# A walk across an acyl-CoA thioesterase with a small helical binder

## The two chains and the site

The target was an acyl-CoA thioesterase from Pseudomonadota, possibly a single domain of it. The binder was an 84-residue minibinder made of helices.

Target sequence: MVDTVGILTEDWAPLRKRSGKVPMSQQKKPVFSMEMDVRWGDMDAMGHVNNTVYFRYMEQARVSWLESLHGSITDLTTGPVIVNARCTFLVPILYPERIVVEVACGPPGRSSFDTYYEIRPAGKPEPLYAEGQSKVVWIGHAAGRSVPVPDAIRALIET

Starting binder: SLLSYIERLQHAEEVIREIGLPDIDPNDVFDAVIEVLEFVDDSEDPDNYDFRSPDVLDMLRESGFDEDDQDRIIRAAEEVFRSR

Predicted structure:
């Protein structure tokens, strides 16, 4: 007889079981693309888009992607937060410009996944202006803590 | 509060980057650390919780972490908890 007493009543959701080691950068899944105009006010005193503004482009693309999924996400009492953000600035962006921000995701854990960004001129493959990354964690508003990534998002990333 | 929880998540990410587990996805480590902290937060006495409880060790082993990685995850969770 195995001592299993007391552990059956805990509502701990199982962590996603690992089946092996897979390099994260090789498993990026493209999920969204959006074009946007660079604004006059985005530029700094040097006449280039201010480096901090690149994070706003990435944020807008992330928000727009998630809004496109609202019909597939049934529990609106939960939502994403980011816990970090990084950006590599490769080629300066000058006004006027129309850019495209491409969003991809890495494999999800229970409650978190990484987002990856590439910023290019709209309608052209080159140059790569910037690339970025941010970790997203799904939060339950009422619970005040992390919750599992919605099934709709998990399915999109894992297929 | 939700704000203080988000600050805990940010701190956990920072701690995990410092401990480094080169053969494991940092996202898997992050999720494990957060799950340990949820066991602590859900306990009757979080300030005296044994971070090496059977429940925590069973969860980590079932998730596929070896004993060395389990130890590093537990220590990271303790560090995050103490600095709250």
């Amino acid at each position: 007889m195995v001592d299993t007493v007391g552990i059956l009543t805990e509502d701990w959701a199982p962590l996603r079981k690992r089946s092996g080691k897979v390099p994260m950068s090789q498993q990026k899944k493209p999920v969204f693309s959006m074009e946007m105009d660079v604004r006059w006010g985005d530029m700094d005193a040097m006449g280039h888009v201010n480096n901090t503004v690149y994070f706003r482009y990435m944020e807008q693309a992330r928000v727009s992607w998630l809004e496109s999924l609202h019909g597939s996400i049934t529990d609106l009492t939960t939502g994403p937060v980011i816990v970090n953000a990084r950006c590599t600035f490769l080629v300066p962006i000058l006004y006027p410009e129309r850019i495209v921000v491409e969003v991809a995701c890495g494999p999800p854990g229970r409650s978190s996944f990484d987002t990856y960004y590439e910023i290019r001129p709209a309608g052209k493959p080159e140059p790569l202006y910037a690339e970025g990354q941010s970790k997203v964690v799904w939060i339950g508003h009422a619970a005040g803590r992390s919750v599992p990534v919605p099934d709709a998002i998990r399915a999109l990333i894992e297929t | 509060s939700l704000l203080s929880y988000i600050e805990r998540l940010q701190h956990a990410e920072e701690v995990i980057r410092e401990i480094g587990l080169p053969d494991i996805d940092p996202n898997d480590v992050f999720d494990a650390v957060i799950e340990v902290l949820e066991f602590v937060d859900d306990s009757e006495d979080p300030d005296n919780y044994d971070f090496r409880s059977p429940d925590v060790l069973d969860m980590l082993r079932e998730s596929g972490f070896d004993e060395d990685d389990q130890d590093r995850i537990i220590r990271a969770a303790e560090e995050v908890f103490r600095s709250r």

No experiment lies behind what follows: the structures and the effects on binding were all calculated.

The site on the target combined a greasy strand surface (Val81, Val83, Val137, Ile139) with many basic residues, among them Arg16, Lys17, Lys21, Arg86, Arg110, Lys135 and Arg145. A loop from Pro107 to Ser111 ran along one edge, and Trp12 stood nearby.

The binder met this surface mostly with its first two helices. On helix 1, Leu2, Tyr5, Leu9, Gln10 and Glu13 faced the strands. On helix 2, Asn27, Phe30, Asp31, Glu35 and Glu38 spanned the region from Ser112 and Lys135 to Arg110 and Arg145. Each candidate below was compared with the parent, the best design up to that point.

## Helix 1 and the following loop, near Arg86 and Lys135

The first candidate carried R17S + E62I. The binder's Arg17, on helix 1, sat close to the target's Arg86, a pairing of like charges. Glu62, on helix 3, had no lasting contact with the target. The pair was predicted to be harmless, with no real gain, and the parent was kept. Neither Ser17 nor Ile62 found a steady partner, though the binder's Glu13 now also packed against Val83. Relieving a like-charge approach probably mattered little here.

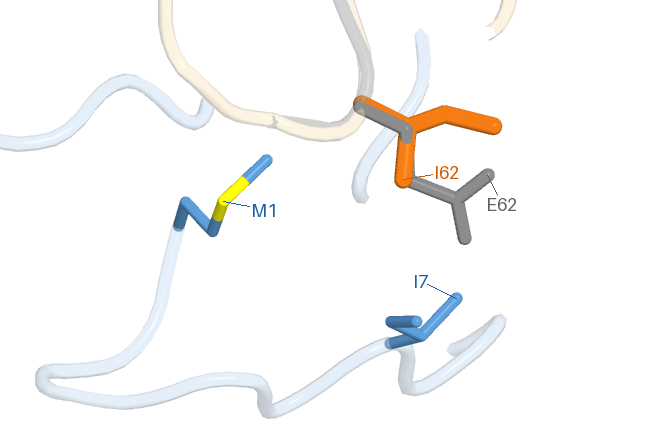
E62I near target residues Met1 and Ile7, with the old side chain in gray, the new one in orange and the target's residues in blue. Dashes in these pictures mark polar contacts in a single prediction; only those that persist from model to model count as bonds in the text.

Next came D23E + N27D. Asp23, in the loop after helix 1, only grazed the target's Lys21, while Asn27, at the start of helix 2, hydrogen-bonded to Ser112 and Lys135. This candidate was predicted to be harmful and was dropped. Neither new side chain could be placed reliably against the target. Charge alone does not account for the result, since an acid near Lys135 might have been expected to fit.

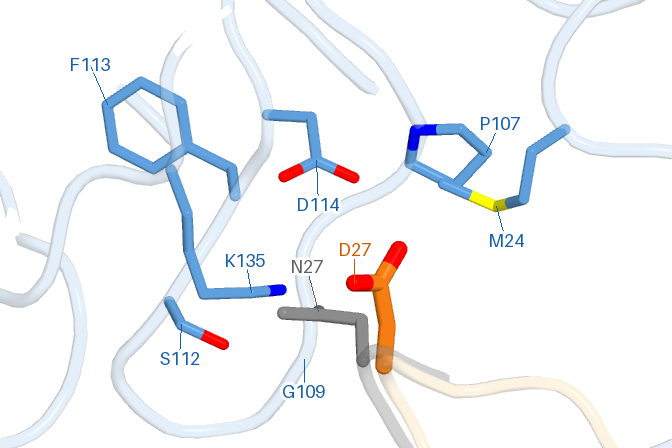
N27D among target residues Ser112, Asp114 and Lys135, with the variant laid onto the earlier design's pose.

R17Q was then tried alone, again replacing the arginine near the target's Arg86. It was predicted to be harmless, neither better nor worse, and the parent stayed as it was. Gln17 made no steady contact. As with Ser17, losing the positive charge changed little, which suggests that this position was contributing little.

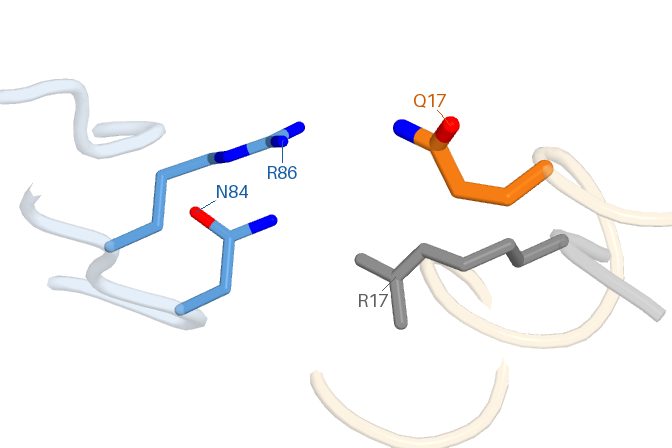
R17Q beside target residues Asn84 and Arg86.

E13D shortened an acid on helix 1. Glu13 had hydrogen-bonded to the target's Asn84 and lain against Lys135. The edit was predicted to be helpful, and Asp13 was carried forward into a new parent. It kept both of those contacts and added packing against Val83. The shorter side chain probably suited the space while keeping a negative charge near Lys135.

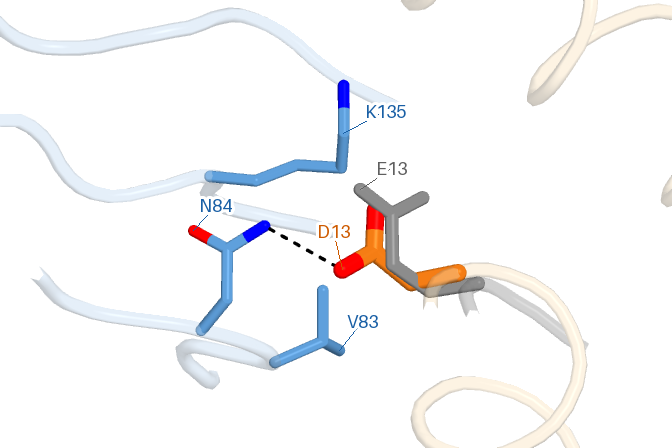
E13D beside target residues Val83, Asn84 and Lys135.

## Helix 2 along Ser112, Lys135 and the Gly109 loop

The next candidate combined R17Y + F30T. In the new parent, Arg17 made only slight contact with the target's Asn84. Phe30, on helix 2, packed against Ser112, Lys135 and Val137. Together the edits were predicted to be harmful, so neither was kept. Tyr17 found no steady contact, and Thr30 did little more than brush Ser112 and Lys135. The binder also shifted, bringing Asp13 against Asn84 and Asp31 into a hydrogen bond with the backbone of Ser112. Loss of the large aromatic side chain is a likely cause, but Tyr17 changed at the same time.

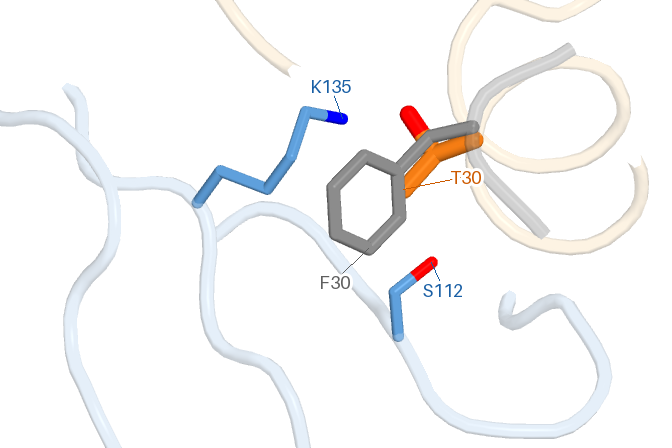
F30T beside target residues Ser112 and Lys135, with the old binder laid onto the new pose.

D31F changed the neighboring residue on helix 2. Asp31 had rested against the target's Gly109 and hydrogen-bonded to Ser112. The swap was predicted to be strongly harmful, and the parent kept its aspartate. The model gave no dependable placement for Phe31. A phenylalanine side chain has neither the charge nor the hydrogen-bonding ability of aspartate, which probably counted against it here.

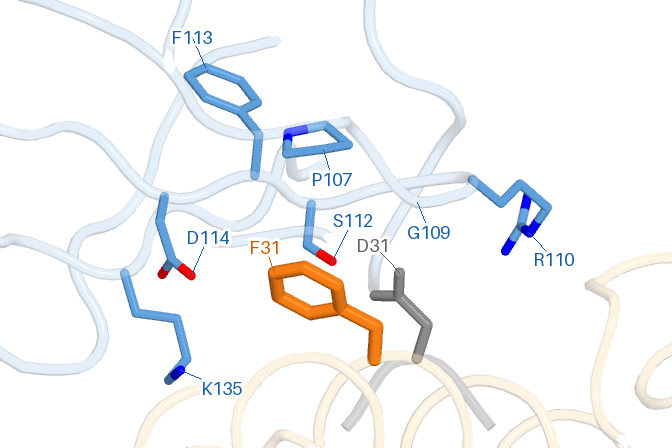
D31F among target residues Gly109, Arg110 and Ser112.

L2R + N27F altered both helices. Leu2, near the start of helix 1, packed against the target's Gly144, and Asn27 still hydrogen-bonded to Ser112 and Lys135. The combination was predicted to be harmful and went no further. Arg2 had no steady contact, while Phe27 lay against Arg18, Pro107 and Asp114. As the binder shifted, Tyr5 and Glu38 lost hydrogen bonds to Ser146, while Glu35, Met59 and Ser63 came to rest on Leu15. Phe27 could not replace the hydrogen bonds of asparagine, though the share owed to each edit is unknown.

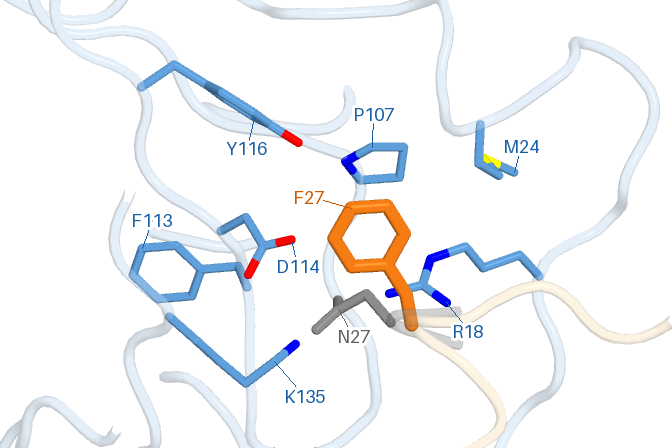
N27F among target residues Arg18, Pro107 and Asp114.

D23Q + D31T replaced two acids. Asp23 packed against the target's Lys21, and Asp31 held its place at Gly109 and Ser112. This pair, too, was predicted to be harmful, and both aspartates remained. Gln23 moved to Arg18, while Thr31 made only light contact with Gly109 and Ser112. In the shifted pose, Phe30 traded Ser112 for Val83, Gln10 left Val83, and Asn27 lost its hydrogen bond to Ser112. Removing two negative charges from a basic surface probably hurt, but the edits cannot be separated.

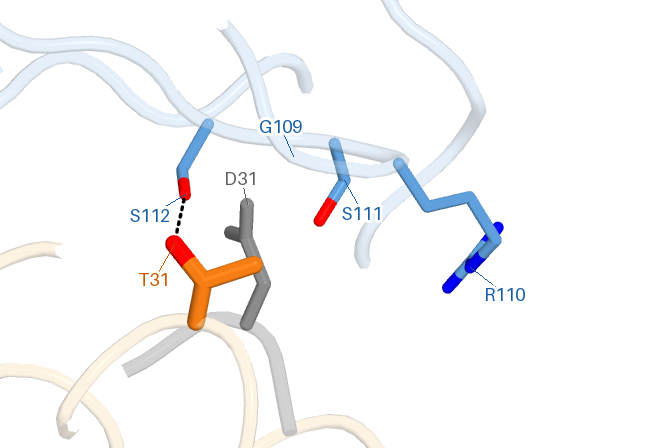
D31T beside target residues Gly109, Arg110, Ser111 and Ser112.

F30D tested position 30 on its own, where phenylalanine covered the target's Ser112, Lys135 and Val137. It was predicted to be harmful, and Phe30 was retained. Asp30 kept only the contact with Lys135. The binder moved: Leu2 reached His141, Gln10 hydrogen-bonded to the backbone of Ile82, and Asp13 packed against Asn84, but Asn27 lost its hydrogen bond to Ser112 and Asp31 left Gly109. An opposite charge beside Lys135 apparently did not make up for the lost hydrophobic surface.

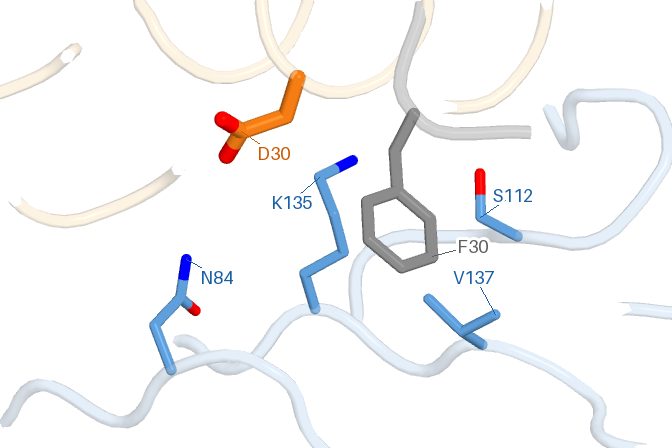
F30D beside target residues Asn84, Ser112, Lys135 and Val137.

## The end of the site around Arg145 and Ser146

Y5E changed a helix 1 residue with many contacts. Tyr5 packed against the target's Ile139, Gly144, Arg145 and Ser146, and hydrogen-bonded to Ser146, including its backbone. The edit was predicted to be strongly harmful, and the tyrosine stayed. Glu5 could not be placed with any assurance. Glutamate could in principle attract Arg145, but it lacks the aromatic surface that tyrosine offered to this mixed patch.

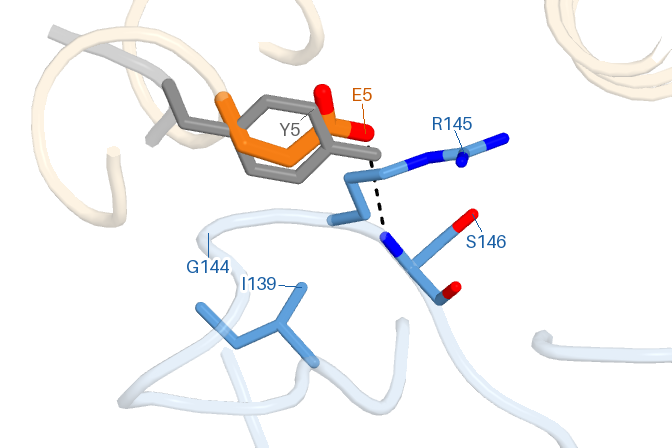
Y5E beside target residues Ile139, Gly144, Arg145 and Ser146.

F30V + D42N joined the middle of the site to its edge. Phe30 had its usual contacts with Ser112, Lys135 and Val137, and Asp42, in the loop after helix 2, formed a salt bridge with the target's Arg145. Together they were predicted to be strongly harmful, so the parent was unchanged. Val30 touched only Lys135, and Asn42 made slight contact with Arg145. In the shifted pose, Asn27 lost its hydrogen bonds to Ser112 and Lys135 and packed against Asp114, while Asp31 left Gly109. The smaller side chain and the missing charge may both have contributed.

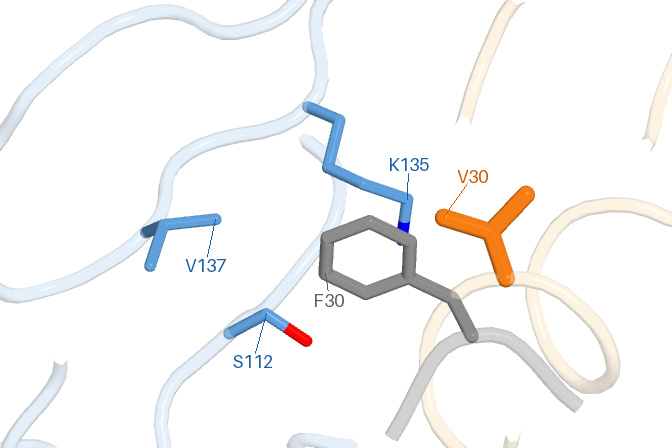
F30V beside target residues Ser112, Lys135 and Val137.

## The loop between helices 1 and 2, near Met24 and Arg18

D25L replaced a charged loop residue with a hydrophobic one. Asp25 had made only light contact with the target's Met24. The edit was predicted to be helpful, and Leu25 joined Asp13 in the new parent. It packed against Arg18, and the binder shifted. Asp31 gained packing against Ser111 and a hydrogen bond to the backbone of Ser112, and Glu35 formed a salt bridge with Arg145. In exchange, Glu38 lost its hydrogen bond to Ser146 and Asp42 its salt bridge to Arg145. Leucine probably offered packing surface that aspartate lacked.

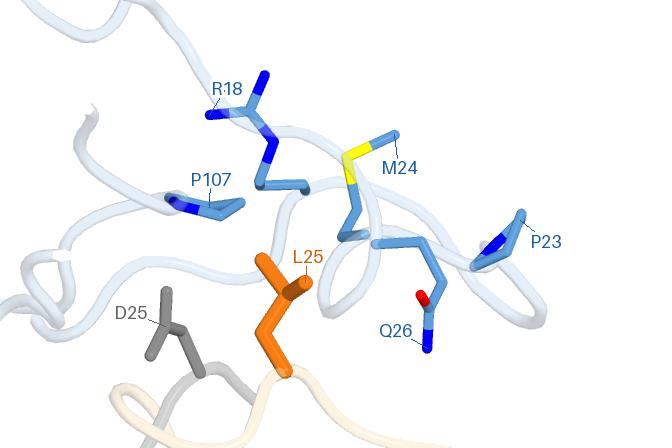
D25L among target residues Arg18, Pro23, Met24 and Pro107.

Q10F + L25Y introduced two aromatics. Gln10, on helix 1, packed against the target's Val83, and Leu25 against Arg18. The pair was predicted to be strongly harmful, and Gln10 and Leu25 were kept. Phe10 still met Val83, while Tyr25 lay against Lys135. The shifted binder gained contacts from Ile6 to Val81 and Ile24 to Tyr116, and a salt bridge from Asp23 to Arg86. It lost Phe30's packing against Ser112 and both Glu35's salt bridge and Glu38's packing at Arg145. Added bulk may have disturbed the fit, but which edit did so is unclear.

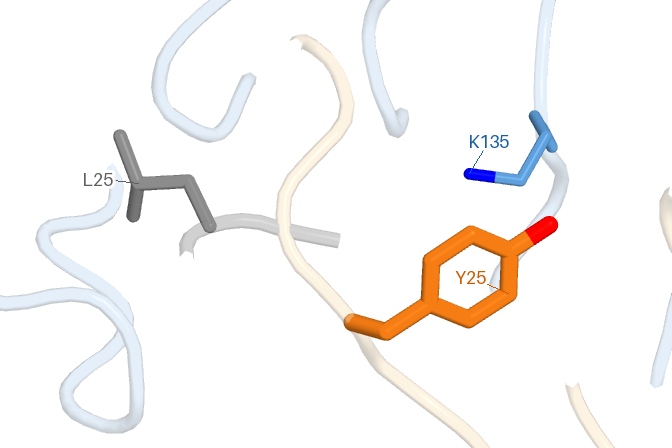
L25Y beside target residue Lys135, with the old binder laid onto the new pose.

## Helices 1 to 3, from Leu15 across to Val137

S63N altered helix 3, where the side chain of Ser63 hydrogen-bonded to the backbone of the target's Leu15 and packed against that residue. It was predicted to be harmless, making no clear difference, and was not adopted. Asn63 had no steady contact. After a shift, Ile6 reached Val81 while Tyr5 lost its packing against Ser146. The serine's contacts were probably of minor value.

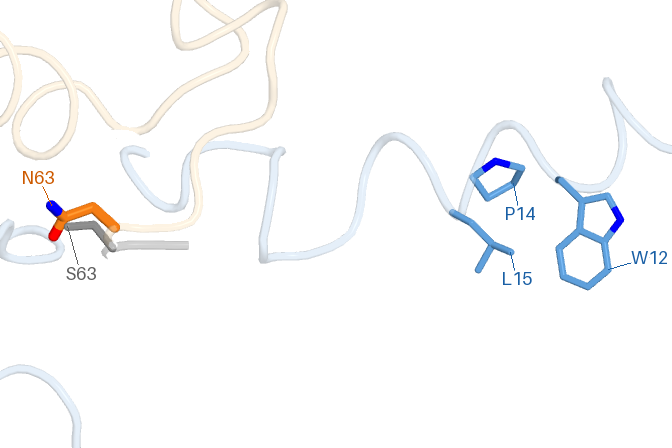
S63N beside target residues Trp12, Pro14 and Leu15.

I6A + F30L trimmed two hydrophobic residues. Ile6, on helix 1, just reached the target's Val81, and Phe30 remained against Ser112, Lys135 and Val137. This candidate was predicted to be strongly harmful, and both original residues stayed. Neither replacement had a trustworthy placement. Leucine is hydrophobic but not aromatic, so greasiness alone may not be enough at position 30, though the loss at Ile6 clouds that reading.

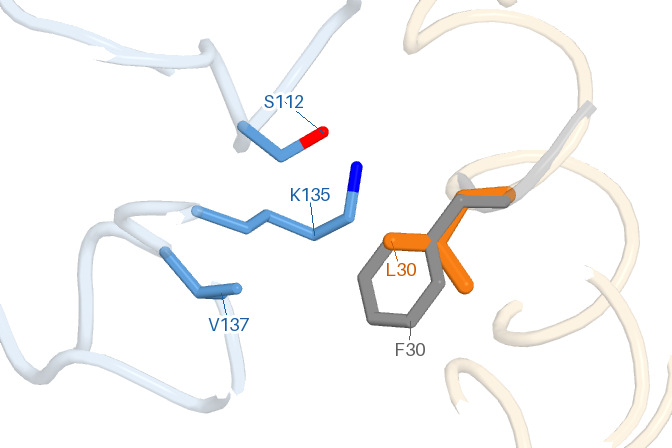
F30L beside target residues Ser112, Lys135 and Val137, with the variant laid onto the earlier design's pose.

D31P + E35Q changed two acids on helix 2. Asp31 now packed against the target's Gly109, Arg110 and Ser111, and hydrogen-bonded to the backbones of Arg110, Ser111 and Ser112 as well as to the side chain of Ser112. Glu35 leaned on Trp12 and formed salt bridges with Arg110 and Arg145. The pair was predicted to be harmful and was set aside. Pro31 kept only Gly109, and Gln35 only packing against Arg110. With the shift, Ile19 and Leu21 reached Trp12 and Glu38 hydrogen-bonded to Ser146, but Asp13 left Lys135 and Asn27 left Ser112. Proline's side chain cannot hydrogen-bond and glutamine carries no charge, so either edit could have cost binding.

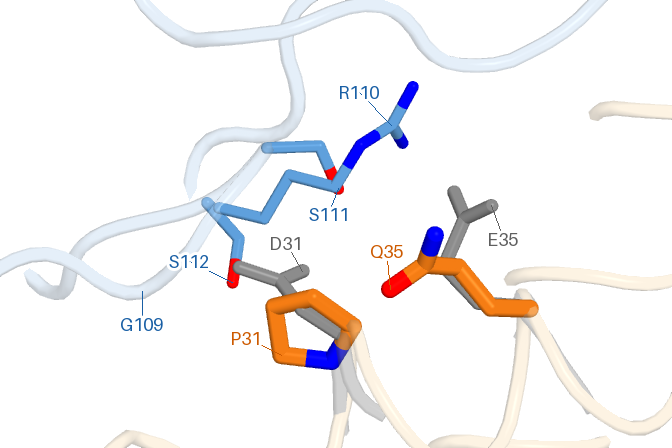
D31P and E35Q beside target residues Gly109, Arg110, Ser111 and Ser112, with the old binder laid onto the new pose.

A32E put an acid on helix 2, where Ala32 had only skimmed the target's Leu15. The edit was predicted to be harmless, leaving the ranking essentially level, and Ala32 was kept. Glu32 made no more than faint contact with Lys17. Ile6 gained Val81 and Ile139, and Gln10 a hydrogen bond to the backbone of Ile82, but Tyr5 lost its contacts with Ser146 and Glu35 its salt bridge to Arg145. These gains and losses may have offset one another.

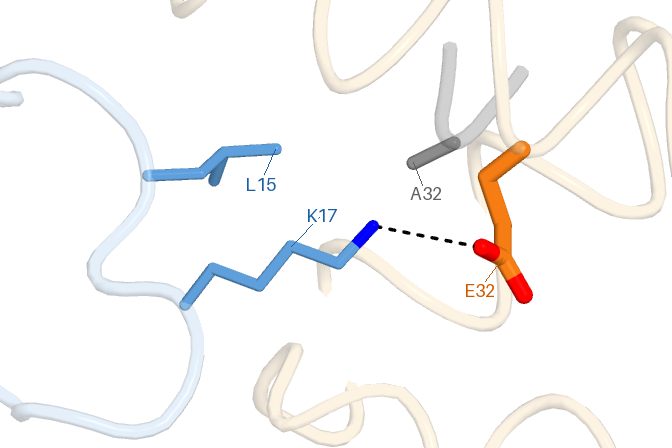
A32E beside target residues Leu15 and Lys17.

L2I + D31E made two conservative swaps. Leu2 packed against the target's Ile139 and Gly144, and Asp31 held the same network around Gly109 to Ser112. Together they were predicted to be helpful, and both entered the parent. Ile2 kept the contacts of Leu2. Glu31 kept the backbone hydrogen bonds, added one to the side chain of Ser111 and packed against Trp12, though it no longer packed against Ser111. Asn27 gained a hydrogen bond to the backbone of Ser112 but lost contacts with Phe113 and Asp114, and Ser63 met Trp12. The longer acid probably reached further while keeping its charge, but L2I may have helped too.

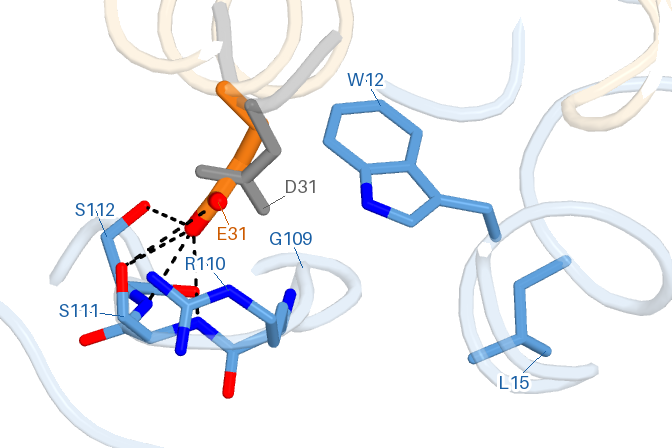
D31E among target residues Trp12, Gly109, Arg110, Ser111 and Ser112.

## The final design

That last candidate was the best overall. It carried L2I, E13D, D25L and D31E, and was predicted to be far better than the start.

Final binder: SILSYIERLQHADEVIREIGLPDILPNDVFEAVIEVLEFVDDSEDPDNYDFRSPDVLDMLRESGFDEDDQDRIIRAAEEVFRSR

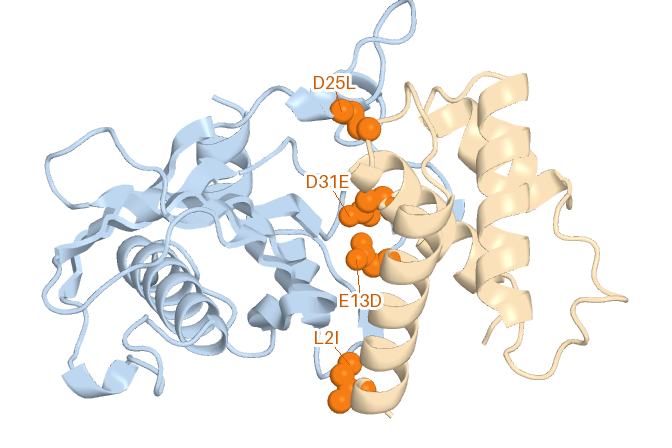
The whole final complex, with the target in pale blue, the binder in pale orange and the side chains that differ from the start as orange spheres.

## What this target wants from a binder

The predictions favor a binder that lays hydrophobic and aromatic side chains on the strands and sets acids against the surrounding basic residues. Tyr5 is the clearest anchor near Ile139 and Ser146, and replacing it with glutamate alone was strongly harmful. Position 30 favors phenylalanine over Ser112, Lys135 and Val137. Aspartate failed there by itself, while threonine, valine and leucine failed only in company with other edits.

Acids suit two places in particular. Position 13 favors the shorter aspartate, near Asn84 and Lys135. Position 31 favors an acid that can hydrogen-bond along Arg110 to Ser112: phenylalanine was strongly harmful alone, and threonine and proline appeared in harmful pairs. Glutamate did well there, though alongside L2I. Glu35 also seems worth keeping near Arg110 and Arg145, but its one replacement was paired with D31P.

Position 25 favors leucine over aspartate, and the poor result with tyrosine there is clouded by Q10F. Position 2 accepts leucine or isoleucine; arginine fared poorly, but only alongside N27F. Asn27 is best left alone, with the caution that both of its replacements were tested in pairs.

Positions 17, 32 and 63 look forgiving, since several changes there made little difference. What the predictions advise against is giving up aromatic surface at 5 or 30, or replacing the acid at 31 with a side chain that cannot do its work.